# Editing a minibinder against GrpE

Target, GrpE from Listeria welshimeri serovar 6b: MSEKKNKKERLADEIEQEELNILDESEETVEEEATADALTEEQAKILELENKLDEVENRYLRMQADFENVKKRHIADRDASQKYRSQSLAEDLLPALDSFEKALATTSDQEEVKQILKGMEMVYNQILVAFEKEGIEVIPAVGEQFDPNFHQAVMQDSDENAASNEITAELQKGYKLKDRVIRPSMVKVNQ

Starting binder, 73 residues: SGAALIANLEAPIAAPERLFSLQLDLMALDHDVFRLKEEGDPDNDDQIDRDREEIDYLYEQFYEAAAAALLLV

Backbone model:
Amino acid sequence: MSEKKNKKERLADEIEQEELNILDESEETVEEEATADALTEEQAKILELENKLDEVENRYLRMQADFENVKKRHIADRDASQKYRSQSLAEDLLPALDSFEKALATTSDQEEVKQILKGMEMVYNQILVAFEKEGIEVIPAVGEQFDPNFHQAVMQDSDENAASNEITAELQKGYKLKDRVIRPSMVKVNQ
Amino acid sequence: SGAALIANLEAPIAAPERLFSLQLDLMALDHDVFRLKEEGDPDNDDQIDRDREEIDYLYEQFYEAAAAALLLV
Repeated sequence: MSEKKNKKERLADEIEQEELNILDESEETVEEEATADALTEEQAKILELENKLDEVENRYLRMQADFENVKKRHIADRDASQKYRSQSLAEDLLPALDSFEKALATTSDQEEVKQILKGMEMVYNQILVAFEKEGIEVIPAVGEQFDPNFHQAVMQDSDENAASNEITAELQKGYKLKDRVIRPSMVKVNQ
Repeated sequence: SGAALIANLEAPIAAPERLFSLQLDLMALDHDVFRLKEEGDPDNDDQIDRDREEIDYLYEQFYEAAAAALLLV
């Protein structure tokens, strides 16, 4: 029995289920042999089962649609929730990165200290690579035009060699996660 | 034989009880995710993620059960 072909045609035949009632009305031929009555009863049972099979197939299709609809909503919802999943961790790490950057600004003539600072710089850069894999980027600042969506101006500068509204110094790095600013850059802006 | 045809029709009529159970489990998990999100508590995020993983598992189980019961029989 072809499931797909029978399924569509049997949906149309559900309205014609009255065929079973017609078979019930033909039972009046009692003078026929018991074999004839058994065949009629068997044919009525087969028709009943075929109609039930169509109903089960239609319910299965509705169940399949329900599963697909829930999964579609679930995937869309998960994608929206996961887009910014690392924001809380990143925000908590920023003070540690700021302290790391301050430490890396140290200079020394001692070779032992220079080797430690080089190792620290490698770790810092590895953390930045991990941020980039998650979509966390440093906000460009020095040399850029001030944009209040990305930068916070905390000082003004009067540099003749810089354009008006140009960022002349970065006092604290800003970060963004994809299209969301986690923390704006703190900057000096030229008048 | 009519008896054989009747038996062949009865098997797929009975098969979907597993599928109905999976549908109920799916609806319960979908409702749980909705409820946990309505609470707005960030502490719910781990449970929401576990429920979403179970929904993916139920989707796989539905296809496996359907293949075994209705569409391939």

The site is a helical stretch of the target from Glu42 to Ser81, where hydrophobic side chains such as Leu49, Leu53, Met63 and Phe67 lie among charged ones. All structures and effects on binding here are computed by a prediction model, not measured. Each variant is made from the parent sequence, the best design so far. The first parent is the starting binder, which the model cannot place reliably on the target.

## Variant 1

Swapped into the parent sequence, phenylalanine 20 to isoleucine and leucine 26 to isoleucine leave predicted binding about the same. Both edits lie in the binder's first helix and keep their positions hydrophobic. The binder still has no dependable placement, so there are no contacts to compare, and neither edit is kept.

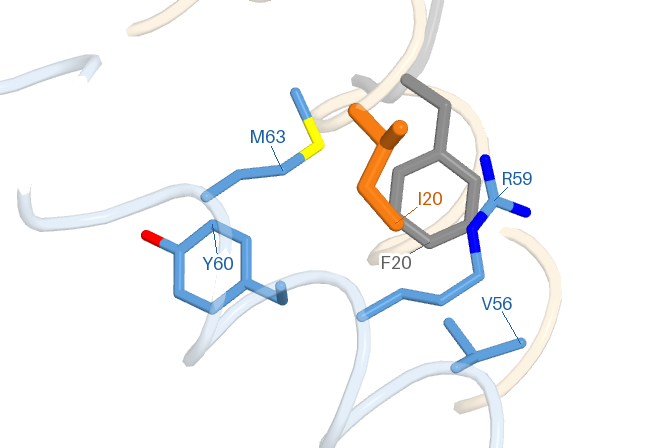
Phenylalanine 20 to isoleucine, with the old binder laid onto the new pose, the old side chain gray, the new one orange, and target Val56, Arg59, Tyr60 and Met63 blue. Throughout, dashed lines are the polar contacts of just the one model drawn; a bond that most other predictions lack is treated as absent in the text.

## Variant 2

Predicted binding, given proline 12 to glutamine and tyrosine 59 to leucine, rises sharply. The binder now takes a defined pose, with Gln12 in its first helix against target Leu53, and Leu59 in its second helix against target Phe67 and Lys71. Proline lacks the backbone amide hydrogen that a helix relies on, so removing it plausibly steadies the first helix, though the two edits' contributions cannot be separated. Both carry forward.

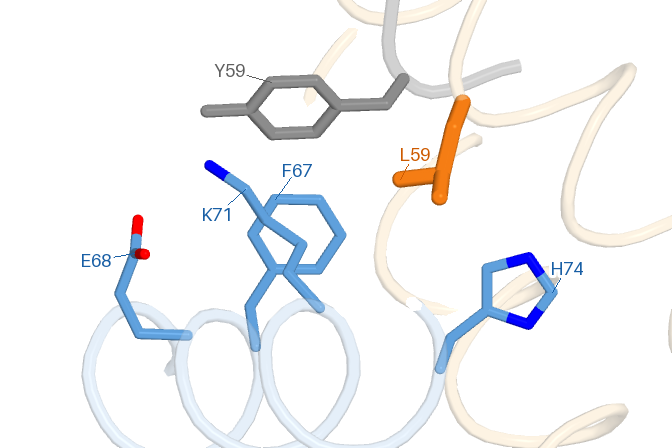
Tyrosine 59 to leucine, beside target Phe67, Glu68, Lys71 and His74.

## Variant 3

Per the model, alanine 3 to lysine with phenylalanine 20 to asparagine probably does not alter affinity. Binder position 3 keeps its backbone hydrogen bond to target Glu42, which needs no particular side chain. Binder Phe20 rests on target Arg59 and Met63, whereas Asn20 rests on Arg59 and Tyr60 and hydrogen-bonds to the target backbone at Val56 and Tyr60. These polar contacts may offset the lost hydrophobic packing. The parent sequence stays.

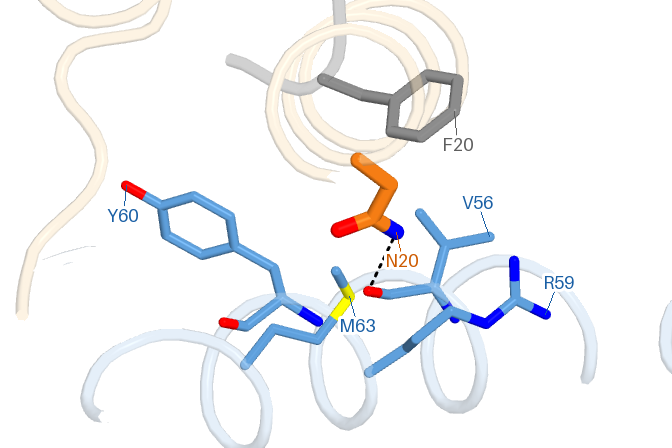
Phenylalanine 20 to asparagine, beside target Val56, Arg59, Tyr60 and Met63.

## Variant 4

The edits are isoleucine 13 to valine and arginine 52 to tyrosine. Predicted verdict: neutral. The binder's smaller Val13 holds target Lys52 and Leu53 but no longer reaches Leu49. In the binder's second helix, Tyr52 gives up a salt bridge to target Asp77 and lies along His74, Asp77, Arg78 and Ser81. The gains and losses may cancel, and neither edit is kept.

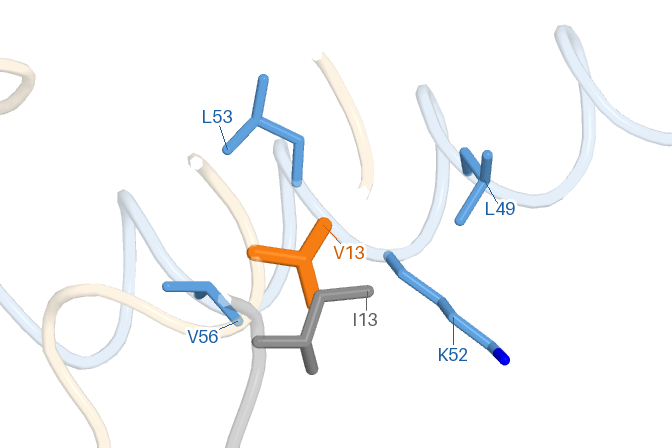
Isoleucine 13 to valine, beside target Leu49, Lys52, Leu53 and Val56.

## Variant 5

Glutamine 23 to glutamate seems to enhance predicted affinity slightly. In the binder's first helix, Gln23 touches target Tyr60, Met63 and Phe67 and hydrogen-bonds to Gln64. Glu23 retains only Met63 and brings its negative charge near target Asp66, so the local contacts do not explain the gain. Elsewhere, binder Leu19 picks up target Met63 and binder Phe20 picks up target Val56, though other contacts disappear. The edit carries forward.

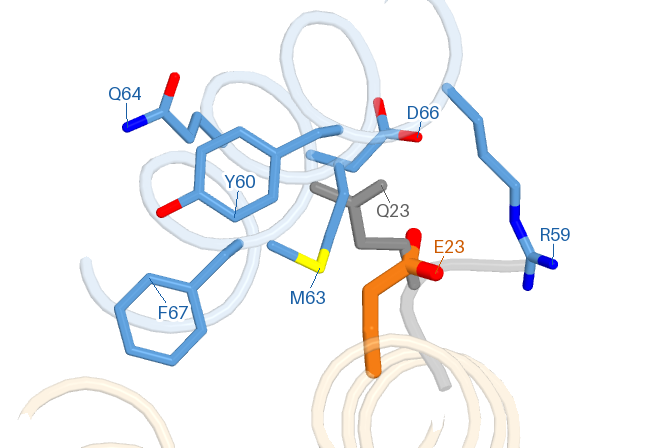
Glutamine 23 to glutamate, beside target Tyr60, Met63, Gln64, Asp66 and Phe67.

## Variant 6

Swapped into the parent sequence, aspartate 30 to tryptophan and tyrosine 63 to aspartate impair predicted binding. In the binder's first helix, Trp30 trades a salt bridge with target Arg73 for broader packing across Val70, Arg73, His74 and Asp77. In its second helix, Tyr63 lies against target Phe67 and Lys71 and hydrogen-bonds to the lysine, which Asp63 only grazes. Losing either the salt bridge or the tyrosine's contacts could account for the drop. The parent sequence stays.

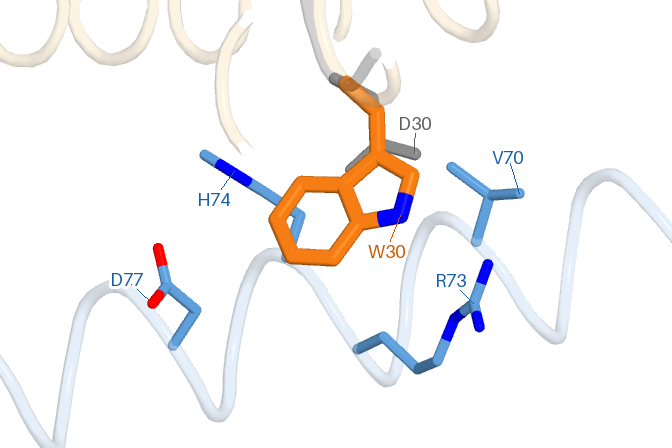
Aspartate 30 to tryptophan, beside target Val70, Arg73, His74 and Asp77.

## Variant 7

Computed binding, given phenylalanine 20 to isoleucine and aspartate 30 to tryptophan, rises. The pose shifts, and binder Trp30, in place of the aspartate's bridge to target Arg73, covers Phe67, Val70, Lys71 and His74, with a hydrogen bond to the histidine. Binder Ile20 keeps target Arg59, Tyr60 and Met63 but releases Val56. Binder Glu23 moves away from target Asp66 and hydrogen-bonds to Gln64, while binder Glu17 regains a salt bridge with target Lys52.

Tryptophan's broad ring and hydrogen-bond donor appear to suit this partly polar patch. The contrast with variant 6 suggests that binder Asp63 is the liability there, although Trp30 might instead need Ile20 alongside it. Both edits carry forward.

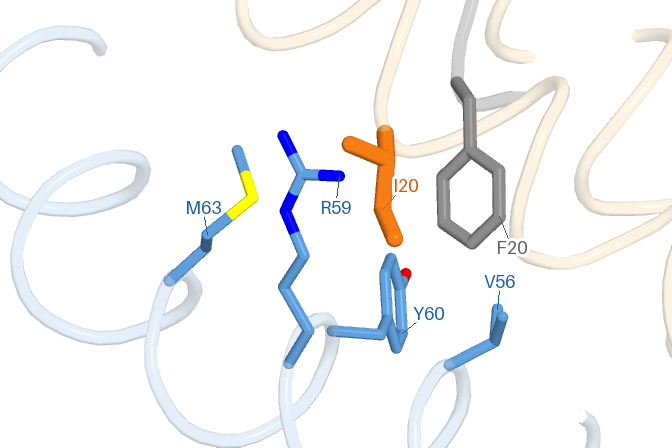
Phenylalanine 20 to isoleucine, beside target Val56, Arg59, Tyr60 and Met63.

## Variant 8

Per the model, glutamate 23 to glutamine with aspartate 49 to glutamate probably lowers affinity. Binder Gln23 keeps the contacts with target Gln64 and Phe67 and adds Met63. Position 49, in the binder's second helix, makes no lasting contact in either form. Neither site explains the drop, but binder Glu17 loses its bridge to target Lys52, and binder Trp30 loses target Val70. The result agrees with the preference for glutamate in variant 5, and the edits are dropped.

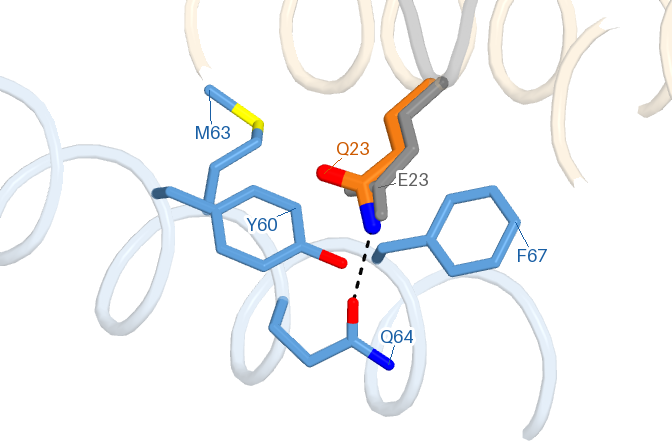
Glutamate 23 to glutamine, with the old binder laid onto the new pose, beside target Tyr60, Met63, Gln64 and Phe67.

## Variant 9

This variant pairs glutamate 23 to glutamine with leucine 24 to alanine. Predicted verdict: loss. Binder Gln23 lies against target Tyr60, Met63 and Phe67, without the hydrogen bond to Gln64. Next to it, Leu24 rests on target Met63, which alanine's methyl group scarcely reaches. Thinner hydrophobic cover over the methionine is a plausible cost, though either edit may contribute. The parent sequence stays.

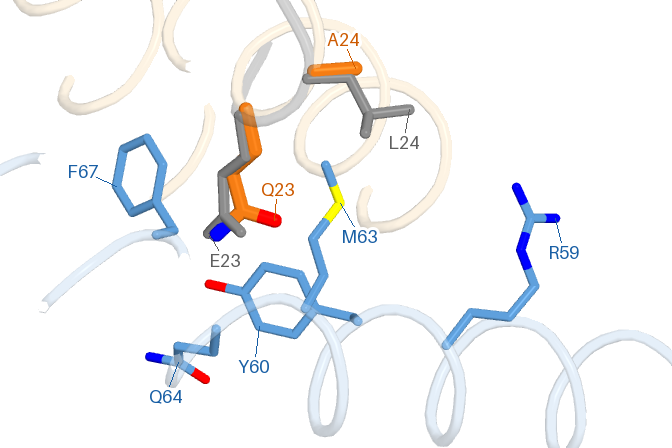
Glutamate 23 to glutamine and leucine 24 to alanine, beside target Arg59, Tyr60, Met63, Gln64 and Phe67.

## Variant 10

Arginine 52 to aspartate seems to leave modelled affinity intact. Binder Arg52 forms a salt bridge with target Asp77 but also sits near the positive Arg78, while Asp52 makes no persistent contact. Binder Lys37 also loses target Asp77 and Ser81. Tolerance of this charge reversal suggests that these polar contacts add little on balance. The edit is not kept.

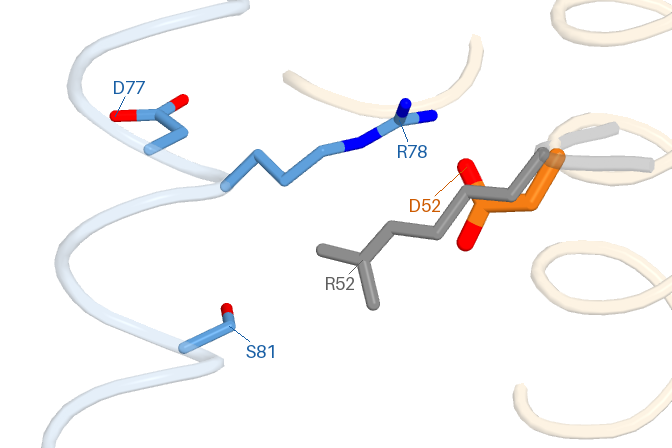
Arginine 52 to aspartate, shown with target Asp77, Arg78 and Ser81.

## Variant 11

Swapped into the parent sequence, glycine 2 to arginine and leucine 24 to asparagine weaken predicted binding. Binder Gly2 only brushes target Glu42 and Ile46, whereas Arg2 meets both, adds Gln43 and forms a salt bridge with target Glu18. Binder Asn24 all but loses target Met63, and binder Trp30 loses target Phe67 and Lys71. As in variant 9, removing Leu24 accompanies a drop, which suggests that its packing matters, although neither variant isolates it. Both edits are dropped.

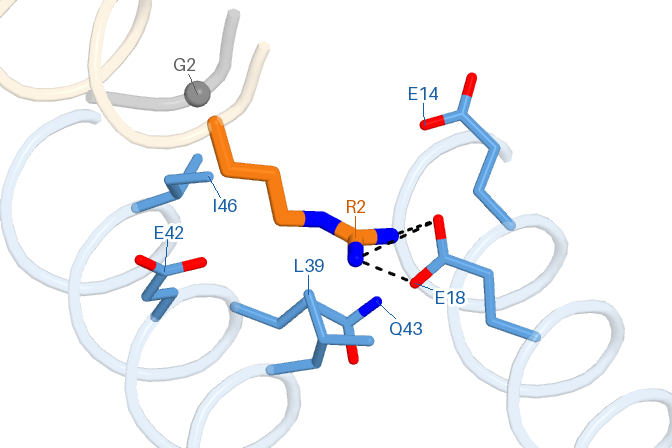
Glycine 2 to arginine, beside target Glu18, Glu42, Gln43 and Ile46.

## Variant 12

Expected binding, given lysine 37 to histidine and tyrosine 63 to glutamate, stays level. In the binder's first helix, Lys37 bridges to target Asp77 and hydrogen-bonds to Ser81, while His37 offers just a hydrogen bond to Asp77. Binder Tyr63 only skims target Lys71 in this parent, and Glu63 has no stable contact. The tyrosine thus has less to lose than in variant 6, which may explain why an acid is tolerated here. The parent sequence stays.

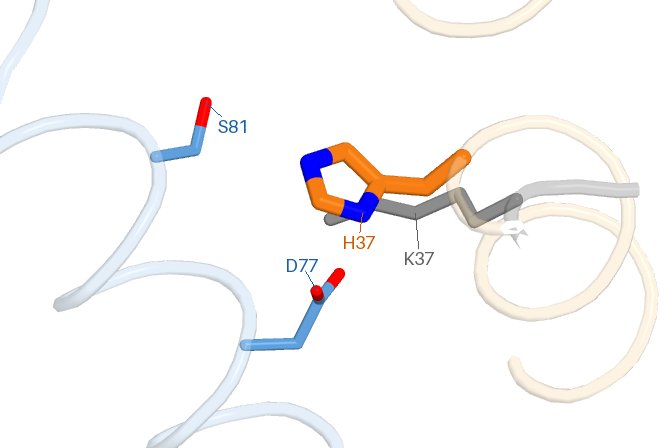
Lysine 37 to histidine, beside target Asp77 and Ser81.

## Variant 13

Per the model, isoleucine 20 to aspartate with tryptophan 30 to tyrosine probably lowers affinity by a wide margin. The binder can no longer be placed with confidence, so its new contacts are unknown. In the parent, Ile20 covers target Arg59, Tyr60 and Met63, and Trp30 spans target Phe67 to His74. Putting a charge against the first patch and a smaller ring against the second may undermine both, but the blame cannot be divided. Neither edit is kept.

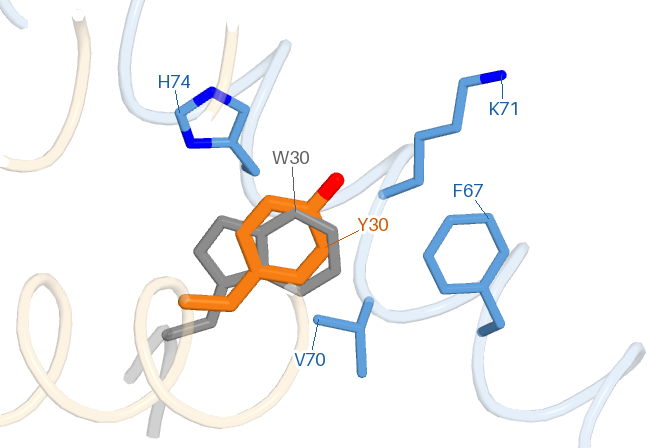
Tryptophan 30 to tyrosine, shown with target Phe67, Val70, Lys71 and His74.

## Variant 14

The edits are glycine 2 to asparagine and leucine 19 to tryptophan. Predicted verdict: loss. Binder Asn2 settles against target Glu42 and Ile46 and hydrogen-bonds to the glutamate. Binder Trp19 meets target Tyr60, as the leucine does. These contacts give no clear reason for the drop. The cost may lie elsewhere, since binder Ala3 loses its hydrogen bond to target Glu42 and binder Glu17 its bridge to target Lys52. The parent sequence stays.

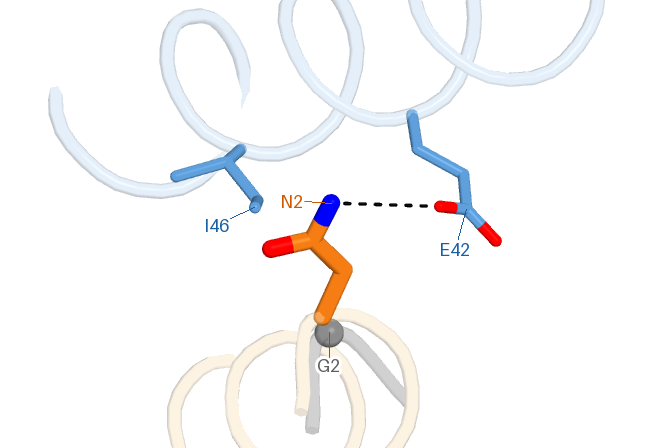
Glycine 2 to asparagine, beside target Glu42 and Ile46.

## Variant 15

Alanine 3 to arginine with glutamate 23 to methionine seems to leave computed affinity intact. Binder position 3 again keeps its backbone bond to target Glu42. Binder Met23 exchanges the hydrogen bond to target Gln64 for packing across Tyr60, Met63, Gln64 and Phe67, while binder Trp30 loses its hydrogen bond to target His74. The added packing may balance these losses. Neither edit is kept.

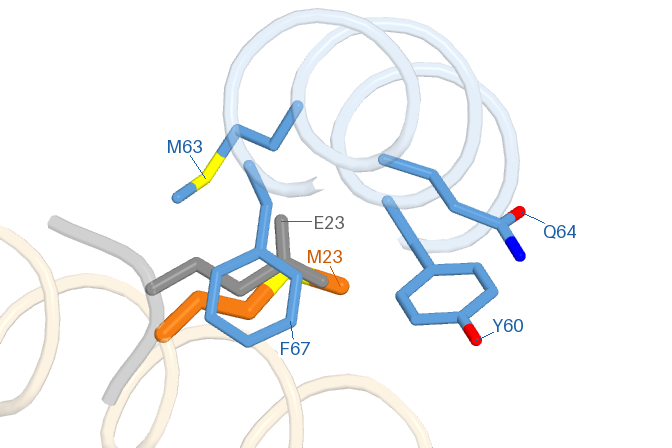
Glutamate 23 to methionine, beside target Tyr60, Met63, Gln64 and Phe67.

## The best design

Variant 7 is the best overall: SGAALIANLEAQIAAPERLISLELDLMALWHDVFRLKEEGDPDNDDQIDRDREEIDYLLEQFYEAAAAALLLV

It carries proline 12 to glutamine, phenylalanine 20 to isoleucine, glutamine 23 to glutamate, aspartate 30 to tryptophan and tyrosine 59 to leucine. Its predicted binding is far better than the starting binder's, and the modelled interface is moderately confident.

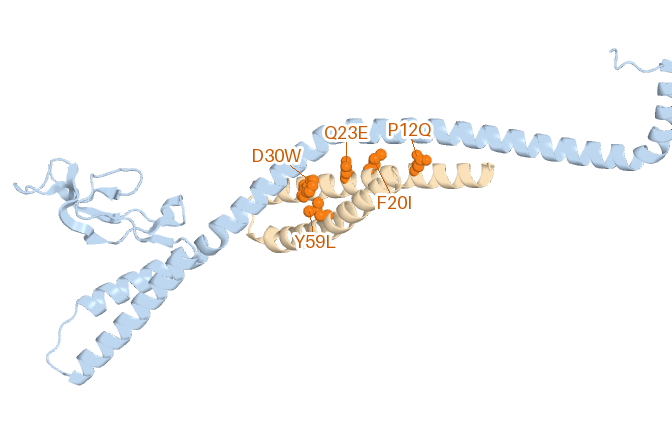
The whole final complex, with the target pale blue, the binder pale orange and the side chains that differ from the start as orange spheres.

## What this target wants

The predictions favor a long first helix that lays hydrophobic side chains along the target helix. Binder Ile6, Leu9 and Ile13 gather around target Leu49, binder Ile20 and Leu24 cover target Met63, and binder Leu26, Met27 and Trp30 surround target Phe67. A defined pose arrives with binder Gln12 and Leu59 together, though only Gln12 contacts the target in the final complex.

On the binder, the favored pattern is an uncharged residue at 20, a leucine-sized hydrophobe at 24 and a large, hydrogen-bonding aromatic at 30. At 23, glutamate edges out glutamine, and methionine appears tolerated. Positions 3, 37 and 52 accept quite different side chains, and extra contacts at 2 bring no net predicted gain in the pairs tried.

The predictions argue against proline at 12, small or polar residues at 24, aspartate at 20 combined with tyrosine at 30, and possibly extra bulk at 19. Each of these cautions rests on paired edits.